# Nanobody mutations at the interface with a PQQ enzyme-like repeat protein

The target was a PQQ enzyme-like repeat protein from Sulfurisoma sediminicola, possibly a single domain of it.

Target sequence: MFMFLLLDTRTGQITQVQWNIETEKRFTEPLNLKPLVADGKPGRFTLYPTQNVYTFILLDQVSGNSWQVQWGKNPLITPIN

Starting nanobody (the binder), numbered sequentially along the chain: QVQLQESGGGSVQAGGSLTLSCAASGYTFSILASGWFRQAPGKENEGVAAISIIGGDTTYADSVKGRFTISRDNAKDTVYLRMNSLKPEDTAIYYCASLMFDYGRFTLTEYWGQGTQVTVSS

Predicted structure:
Amino acid sequence: MFMFLLLDTRTGQITQVQWNIETEKRFTEPLNLKPLVADGKPGRFTLYPTQNVYTFILLDQVSGNSWQVQWGKNPLITPIN
Amino acid sequence: QVQLQESGGGSVQAGGSLTLSCAASGYTFSILASGWFRQAPGKENEGVAAISIIGGDTTYADSVKGRFTISRDNAKDTVYLRMNSLKPEDTAIYYCASLMFDYGRFTLTEYWGQGTQVTVSS
Repeated sequence: MFMFLLLDTRTGQITQVQWNIETEKRFTEPLNLKPLVADGKPGRFTLYPTQNVYTFILLDQVSGNSWQVQWGKNPLITPIN
Repeated sequence: QVQLQESGGGSVQAGGSLTLSCAASGYTFSILASGWFRQAPGKENEGVAAISIIGGDTTYADSVKGRFTISRDNAKDTVYLRMNSLKPEDTAIYYCASLMFDYGRFTLTEYWGQGTQVTVSS
């Protein structure tokens, strides 16, 4: 069972993907349903790992805003600033 | 054009060994994971083994644990399935598949090879 976070670098939208050789254990879930910005360009948003494997930092390189991202069964995207 | 090509299939006696190869070409997307699947006559497709490309983590079906090993050679874009202690019930067409991500379109696509026959006789 493998987990991936897919980031749309234009909008800041994140999708978690769980992939398995057993198709019934596969899972795809968006973490945020709405774009974080209206006129995003490719490369505006970046994900950075942390020491907690379940936690990433999302950075808006234009505004400097950031969010704590938790993936898993109860995913959260929470503003830091 | 994305192409996955299996090789290394054939006939062996029970207890024997084979190594399958899957070479990927013609892609410009990121490969996230690759795996092997098999289909015996009259049976459903069964996942056999998979490997995560970035992390190198592996997973196996219970029926093949301890007998089969999946590995990858990143320099050659090739995934291998080493099959030891083969049994007649391992007889099937073996397919390679890769999960690829197109970051430009934000799409995931699973690409499949044509299959290679493995026959294990008593």

All structures and effects on binding were computed predictions, not measurements.

## CDR2 and CDR3 along the target strands

Trial 1 introduced Thr58Ile and Phe106Trp into the binder. Thr58 had only grazed target Phe2, while Phe106 had packed against target Leu6, Leu7 and Asp8. Predicted binding was weaker. Ile58 remained peripheral, and Trp106 merely brushed Leu7 and Asp8. This looser packing may have outweighed a new contact between binder Ala33 and target Phe4.

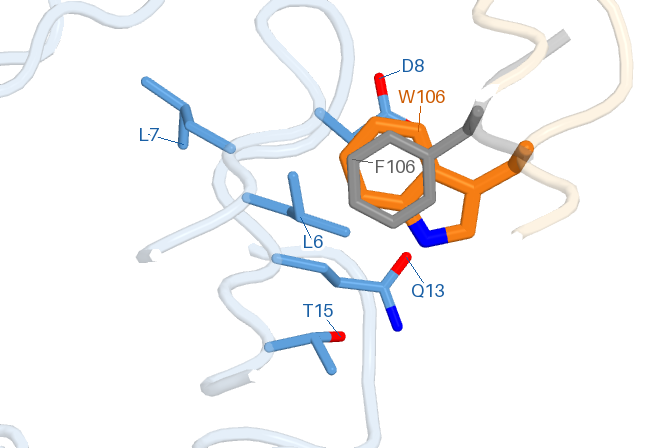
Phe106Trp near target Leu6, Leu7, Asp8, Gln13 and Thr15, with the old side chain in gray, the new one in orange and target residues in blue. Dashes in these pictures mark polar contacts in a single prediction; the text goes by what most predictions agree on, which may be fewer bonds.

In trial 2, Ser52Arg and Leu99Arg replaced binder residues that lay against target Phe2 and Trp19, respectively. Predicted binding was much weaker, and the complex could not be modelled reliably. Long, charged side chains probably fitted poorly against these aromatic rings.

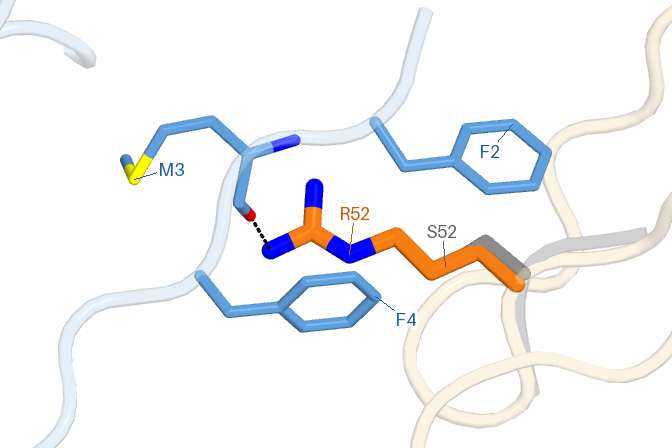
Ser52Arg beside target Phe2, Met3 and Phe4.

Trial 3 paired Ile51Arg, at a binder position marginally touching target Phe2, with Phe106Trp, over target Leu6, Leu7 and Asp8. The pair was predicted to be neutral and was not kept. Arg51 stayed marginal and binder Leu108 left target Leu6, but Trp106 preserved the packing of the original ring. Tryptophan could therefore apparently fit here, and may not by itself explain trial 1.

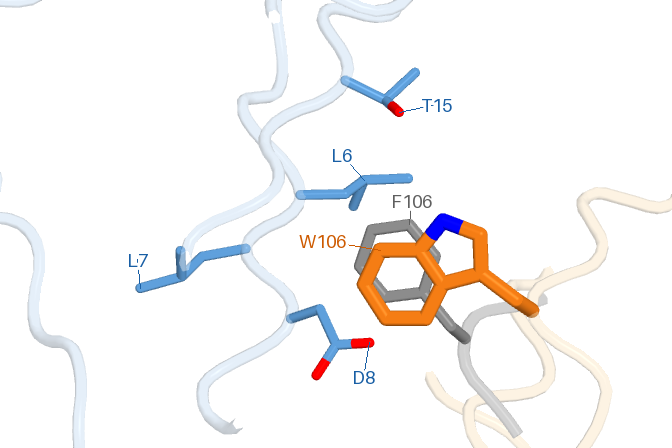
Phe106Trp beside target Leu6, Leu7, Asp8 and Thr15.

Trial 4 shortened two binder side chains through Thr59Ala and Phe101Ala, where the original residues had contacted target Ile21 and Leu6, respectively. The combination was predicted to be deleterious. Ala59 lay against target Met1 and Phe2, and binder Leu99 reached target Phe4, but Ala101 made no lasting contact. Removing the ring that covered Leu6 was a plausible cause.

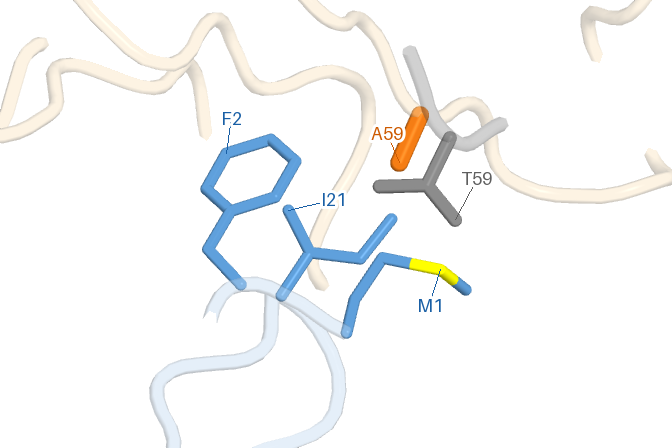
Thr59Ala near target Met1, Phe2 and Ile21.

Thr59Phe and Leu99Met were combined in trial 5, altering the binder's contacts with target Ile21 and Trp19. Predicted binding became far weaker, with no dependable placement of the nanobody. Both new residues were hydrophobic, so the ring's bulk or methionine's unbranched shape may have been the obstacle.

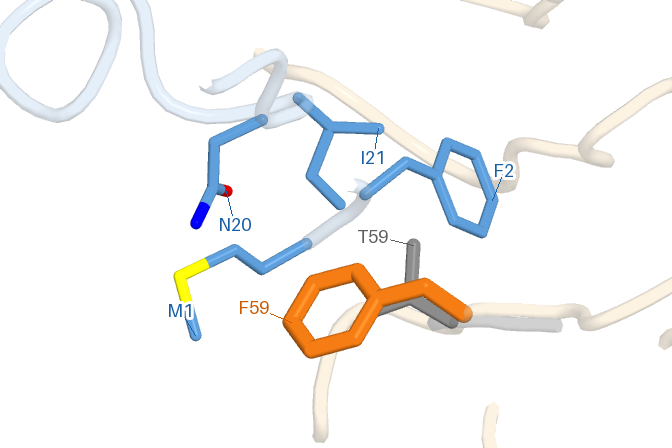
Thr59Phe near target Met1, Phe2, Asn20 and Ile21.

## The Arg26 salt bridge and the Trp19 patch

Trial 6 comprised Asp57Tyr and Glu110Gln. Binder Asp57 had rested on target Phe2, and Glu110 had formed a salt bridge with target Arg26. The mutations were predicted to be strongly deleterious, and the binding geometry was uncertain. Glutamine has the reach of glutamate without its charge, so loss of the ion pair may have contributed, as may the bulkier Tyr57.

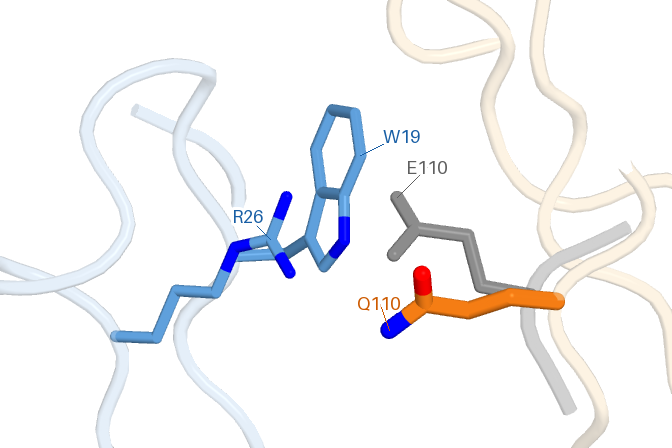
Glu110Gln near target Trp19 and Arg26, with the variant superposed on the parent pose.

In trial 7, Leu99His changed the binder leucine on target Trp19, and Leu108Val the one spanning target Leu6 and Val17. Much weaker binding was predicted, without a reliable arrangement of the chains. A polar ring and a shorter side chain could each have disrupted hydrophobic packing across the strands.

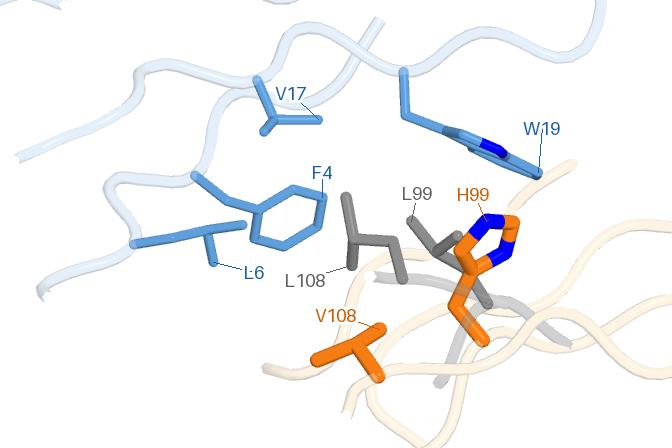
Leu99His and Leu108Val near target Phe4, Leu6, Val17 and Trp19, with the variant overlaid on the parent pose.

Trial 8 examined Asp57Asn and Glu110Asn, at the binder residues facing target Phe2 and Arg26. Predicted binding was again far weaker, and the pose was unresolved. Because Asn57 was nearly the size of aspartate, bulk there seemed an unlikely explanation. The result pointed toward loss of negative charge, plausibly at the salt bridge, although both acids were removed together.

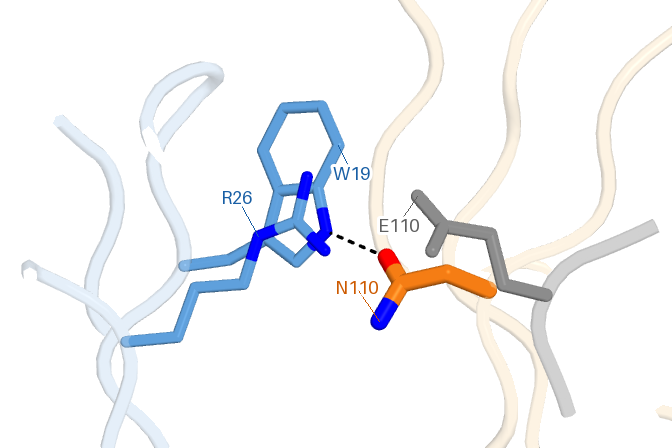
Glu110Asn beside target Trp19 and Arg26.

## CDR1 and the Phe2–Phe4 surface

Trial 9 made the mutations Ala33Val and Ser52Asn. Binder Ala33 had packed on target Phe2 and Trp19, and Ser52 on Phe2. The pair was predicted to be beneficial and became the parent sequence. Both new residues kept those contacts and extended to target Phe4. Binder Thr59 now met target Phe2, while framework Phe37 left target Ile21. Modest enlargement probably filled space over the aromatic rings, though neither mutation was tested alone.

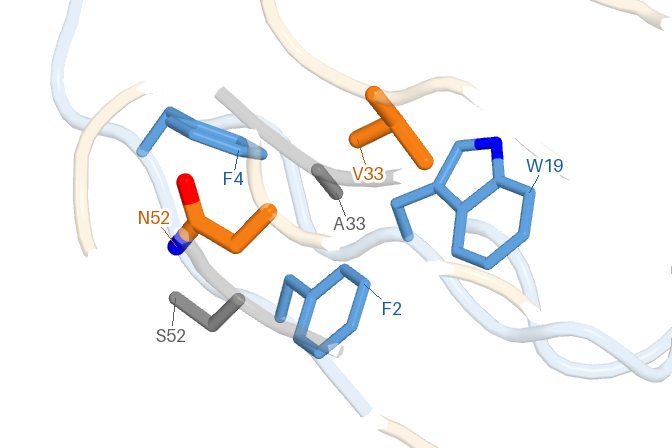
Ala33Val and Ser52Asn with target Phe2, Phe4 and Trp19.

Leu32Lys and Phe106Tyr followed in trial 10. Binder Leu32 had covered target Phe4, and Phe106 the target stretch from Leu6 to Asp8. Relative to the new parent sequence, predicted binding was much weaker. Lys32 still met Phe4, but Tyr106 shifted to target Arg10, and binder Asp57 lost target Phe2. New contacts, including a hydrogen bond from binder Glu110 to target Trp19, apparently did not offset the displaced ring or the charge beside Phe4.

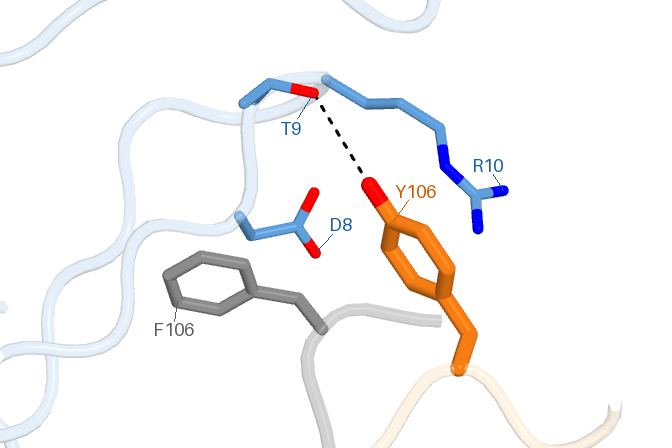
Phe106Tyr near target Asp8, Thr9 and Arg10, with the parent binder superposed on the variant pose.

## The surface surrounding Trp19

Trial 11 joined Thr59Trp, where binder threonine touched target Phe2, to Glu110Ile, at the salt bridge with target Arg26. A strongly deleterious effect was predicted, and no trustworthy complex emerged. The variant combined a large ring at position 59 with an uncharged residue at 110, features seen in earlier trials, and either could have been responsible.

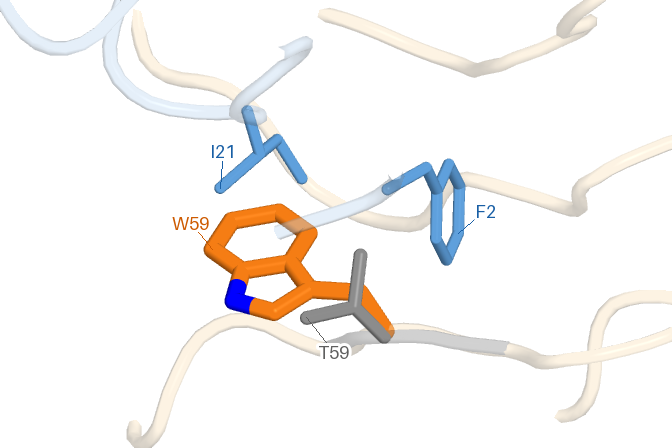
Thr59Trp near target Phe2 and Ile21, with the variant placed on the parent pose.

In trial 12, the binder received Leu99Pro and Phe101Ile, at residues packed against target Trp19 and Leu6, respectively. Predicted binding was far weaker. Both replacements retained their partners, but other contacts rearranged: binder Asn52 left target Phe4, Asp57 left Phe2, and Leu108 moved from Leu6 to Phe4. Proline restricts the backbone and may have reshaped CDR3, while isoleucine offered less surface than the ring.

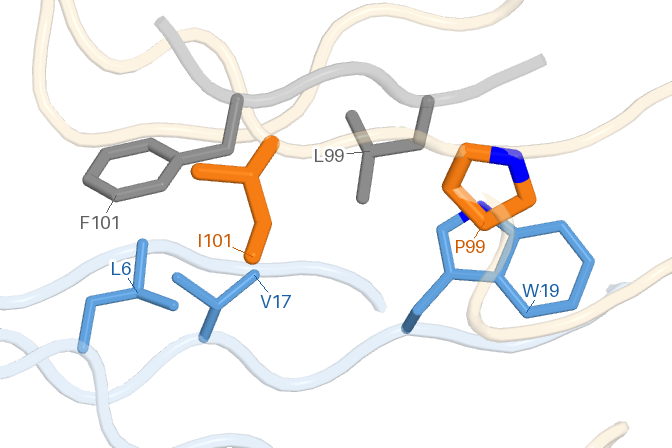
Leu99Pro and Phe101Ile with target Leu6, Val17 and Trp19.

Trial 13 introduced Ala50Trp and Thr58Tyr. Binder Ala50 had sat against target Phe2 and Trp19, whereas Thr58 had only skimmed Phe2. These mutations were predicted to be highly deleterious. Tyr58 remained peripheral, while Trp50 contacted target Trp19 and Ile21 and gave up Phe2. Binder Phe37 and Leu99 both lost Trp19, suggesting that the large indole crowded them away despite some contacts gained elsewhere.

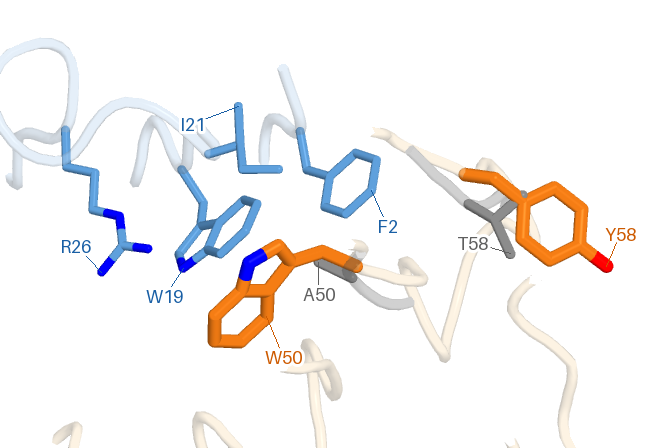
Ala50Trp and Thr58Tyr near target Phe2, Trp19, Ile21 and Arg26.

## The loops facing Phe2 and Phe4

Trial 14 altered adjacent CDR1 residues with Leu32Pro and Val33Gly. Leu32 had contacted target Phe4, and Val33 target Phe2, Phe4 and Trp19. Predicted binding was much weaker. The nanobody adopted a different pose, in which Pro32 only grazed target Leu6 and Gly33 brushed Phe4 and Leu6. Lost side-chain volume and altered backbone flexibility probably dislodged the loop.

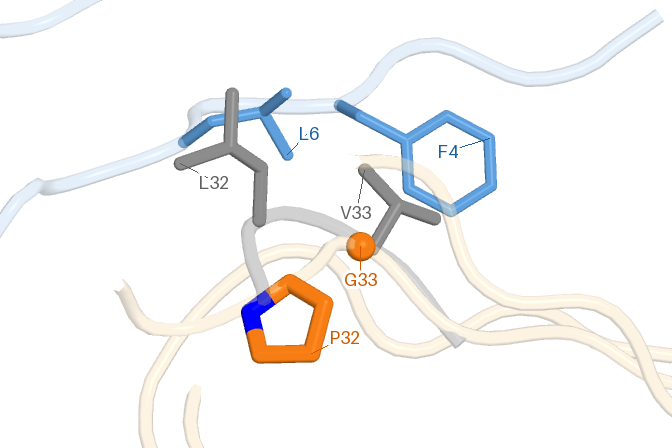
Val33Gly and Leu32Pro near target Phe4 and Leu6, with the parent binder overlaid on the variant pose.

Val33Ile and Phe106Leu made up trial 15. Binder Val33 had lain among target Phe2, Phe4 and Trp19, and Phe106 along target Leu6, Leu7 and Asp8. The variant was predicted to bind more weakly. Ile33 kept the same partners, but binder Phe37 and Leu99 lost Trp19, and Leu106 retained only Asp8. Isoleucine may have slightly overfilled its site, or leucine may have been too small to replace the ring.

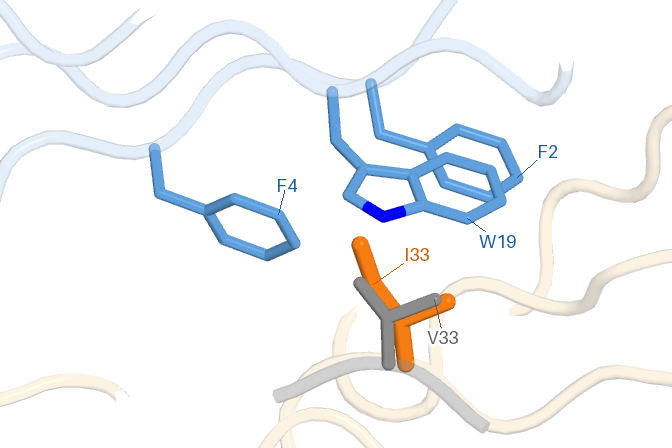
Val33Ile among target Phe2, Phe4 and Trp19.

Trial 16 combined Ile51Phe and Tyr103Arg. Binder Ile51 had lightly touched target Phe2, and Tyr103 had made no persistent target contact. Predicted binding was stronger, and both mutations were retained. Phe51 remained marginal and Arg103 formed no stable contact, so their own interactions did not explain the result. Binder Ile54 gained target Phe4 and Phe106 gained target Thr15, which suggested an indirect adjustment of the loops.

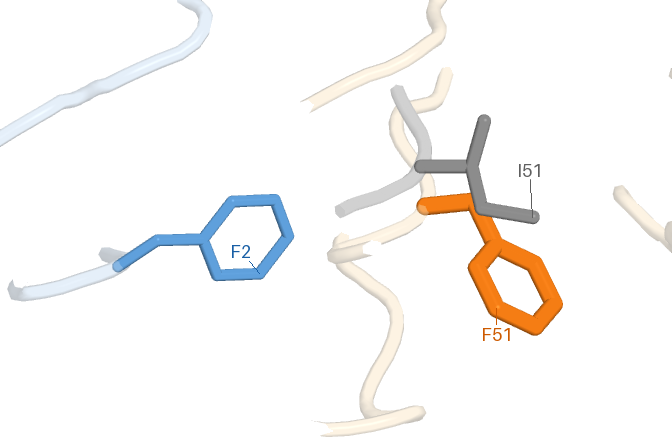
Ile51Phe beside target Phe2.

## The assembled interface

The best design, from trial 16, carried Ala33Val, Ile51Phe, Ser52Asn and Tyr103Arg. Its predicted binding was far stronger than that of the starting nanobody, although confidence in the modelled interface was only moderate.

Final sequence: QVQLQESGGGSVQAGGSLTLSCAASGYTFSILVSGWFRQAPGKENEGVAAFNIIGGDTTYADSVKGRFTISRDNAKDTVYLRMNSLKPEDTAIYYCASLMFDRGRFTLTEYWGQGTQVTVSS

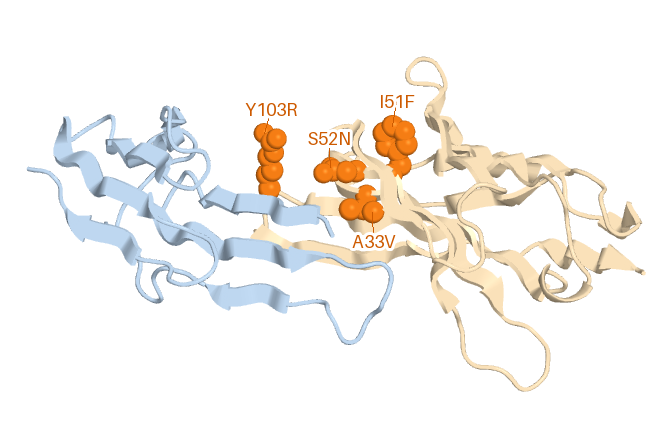
The final complex, with the target in pale blue, the binder in pale orange and side chains differing from the start as orange spheres.

Because mutations were always paired, preferences at individual positions remained inferences. The predictions favored close, mostly nonpolar packing on target Phe2, Phe4 and Trp19, supplied by binder Leu32, Phe37, Ile54 and Leu99, a small alanine at 50, and the modestly sized Val33 and Asn52. Binder Asp57 and Thr59 also bordered Phe2. Along target Leu6 to Asp8, Thr15 and Val17, they favored the hydrophobic Phe101, Phe106 and Leu108, with tryptophan at 106 tolerated in one pairing. An acidic residue at binder position 110 was preferred opposite target Arg26.

The predictions argued against large rings at binder positions 50 and 59, positive charge at 32 or 52, proline or glycine at the CDR1 contacts, and smaller side chains at 101, 106 or 108. Every variant that replaced Leu99 or Glu110 was predicted to bind much more weakly.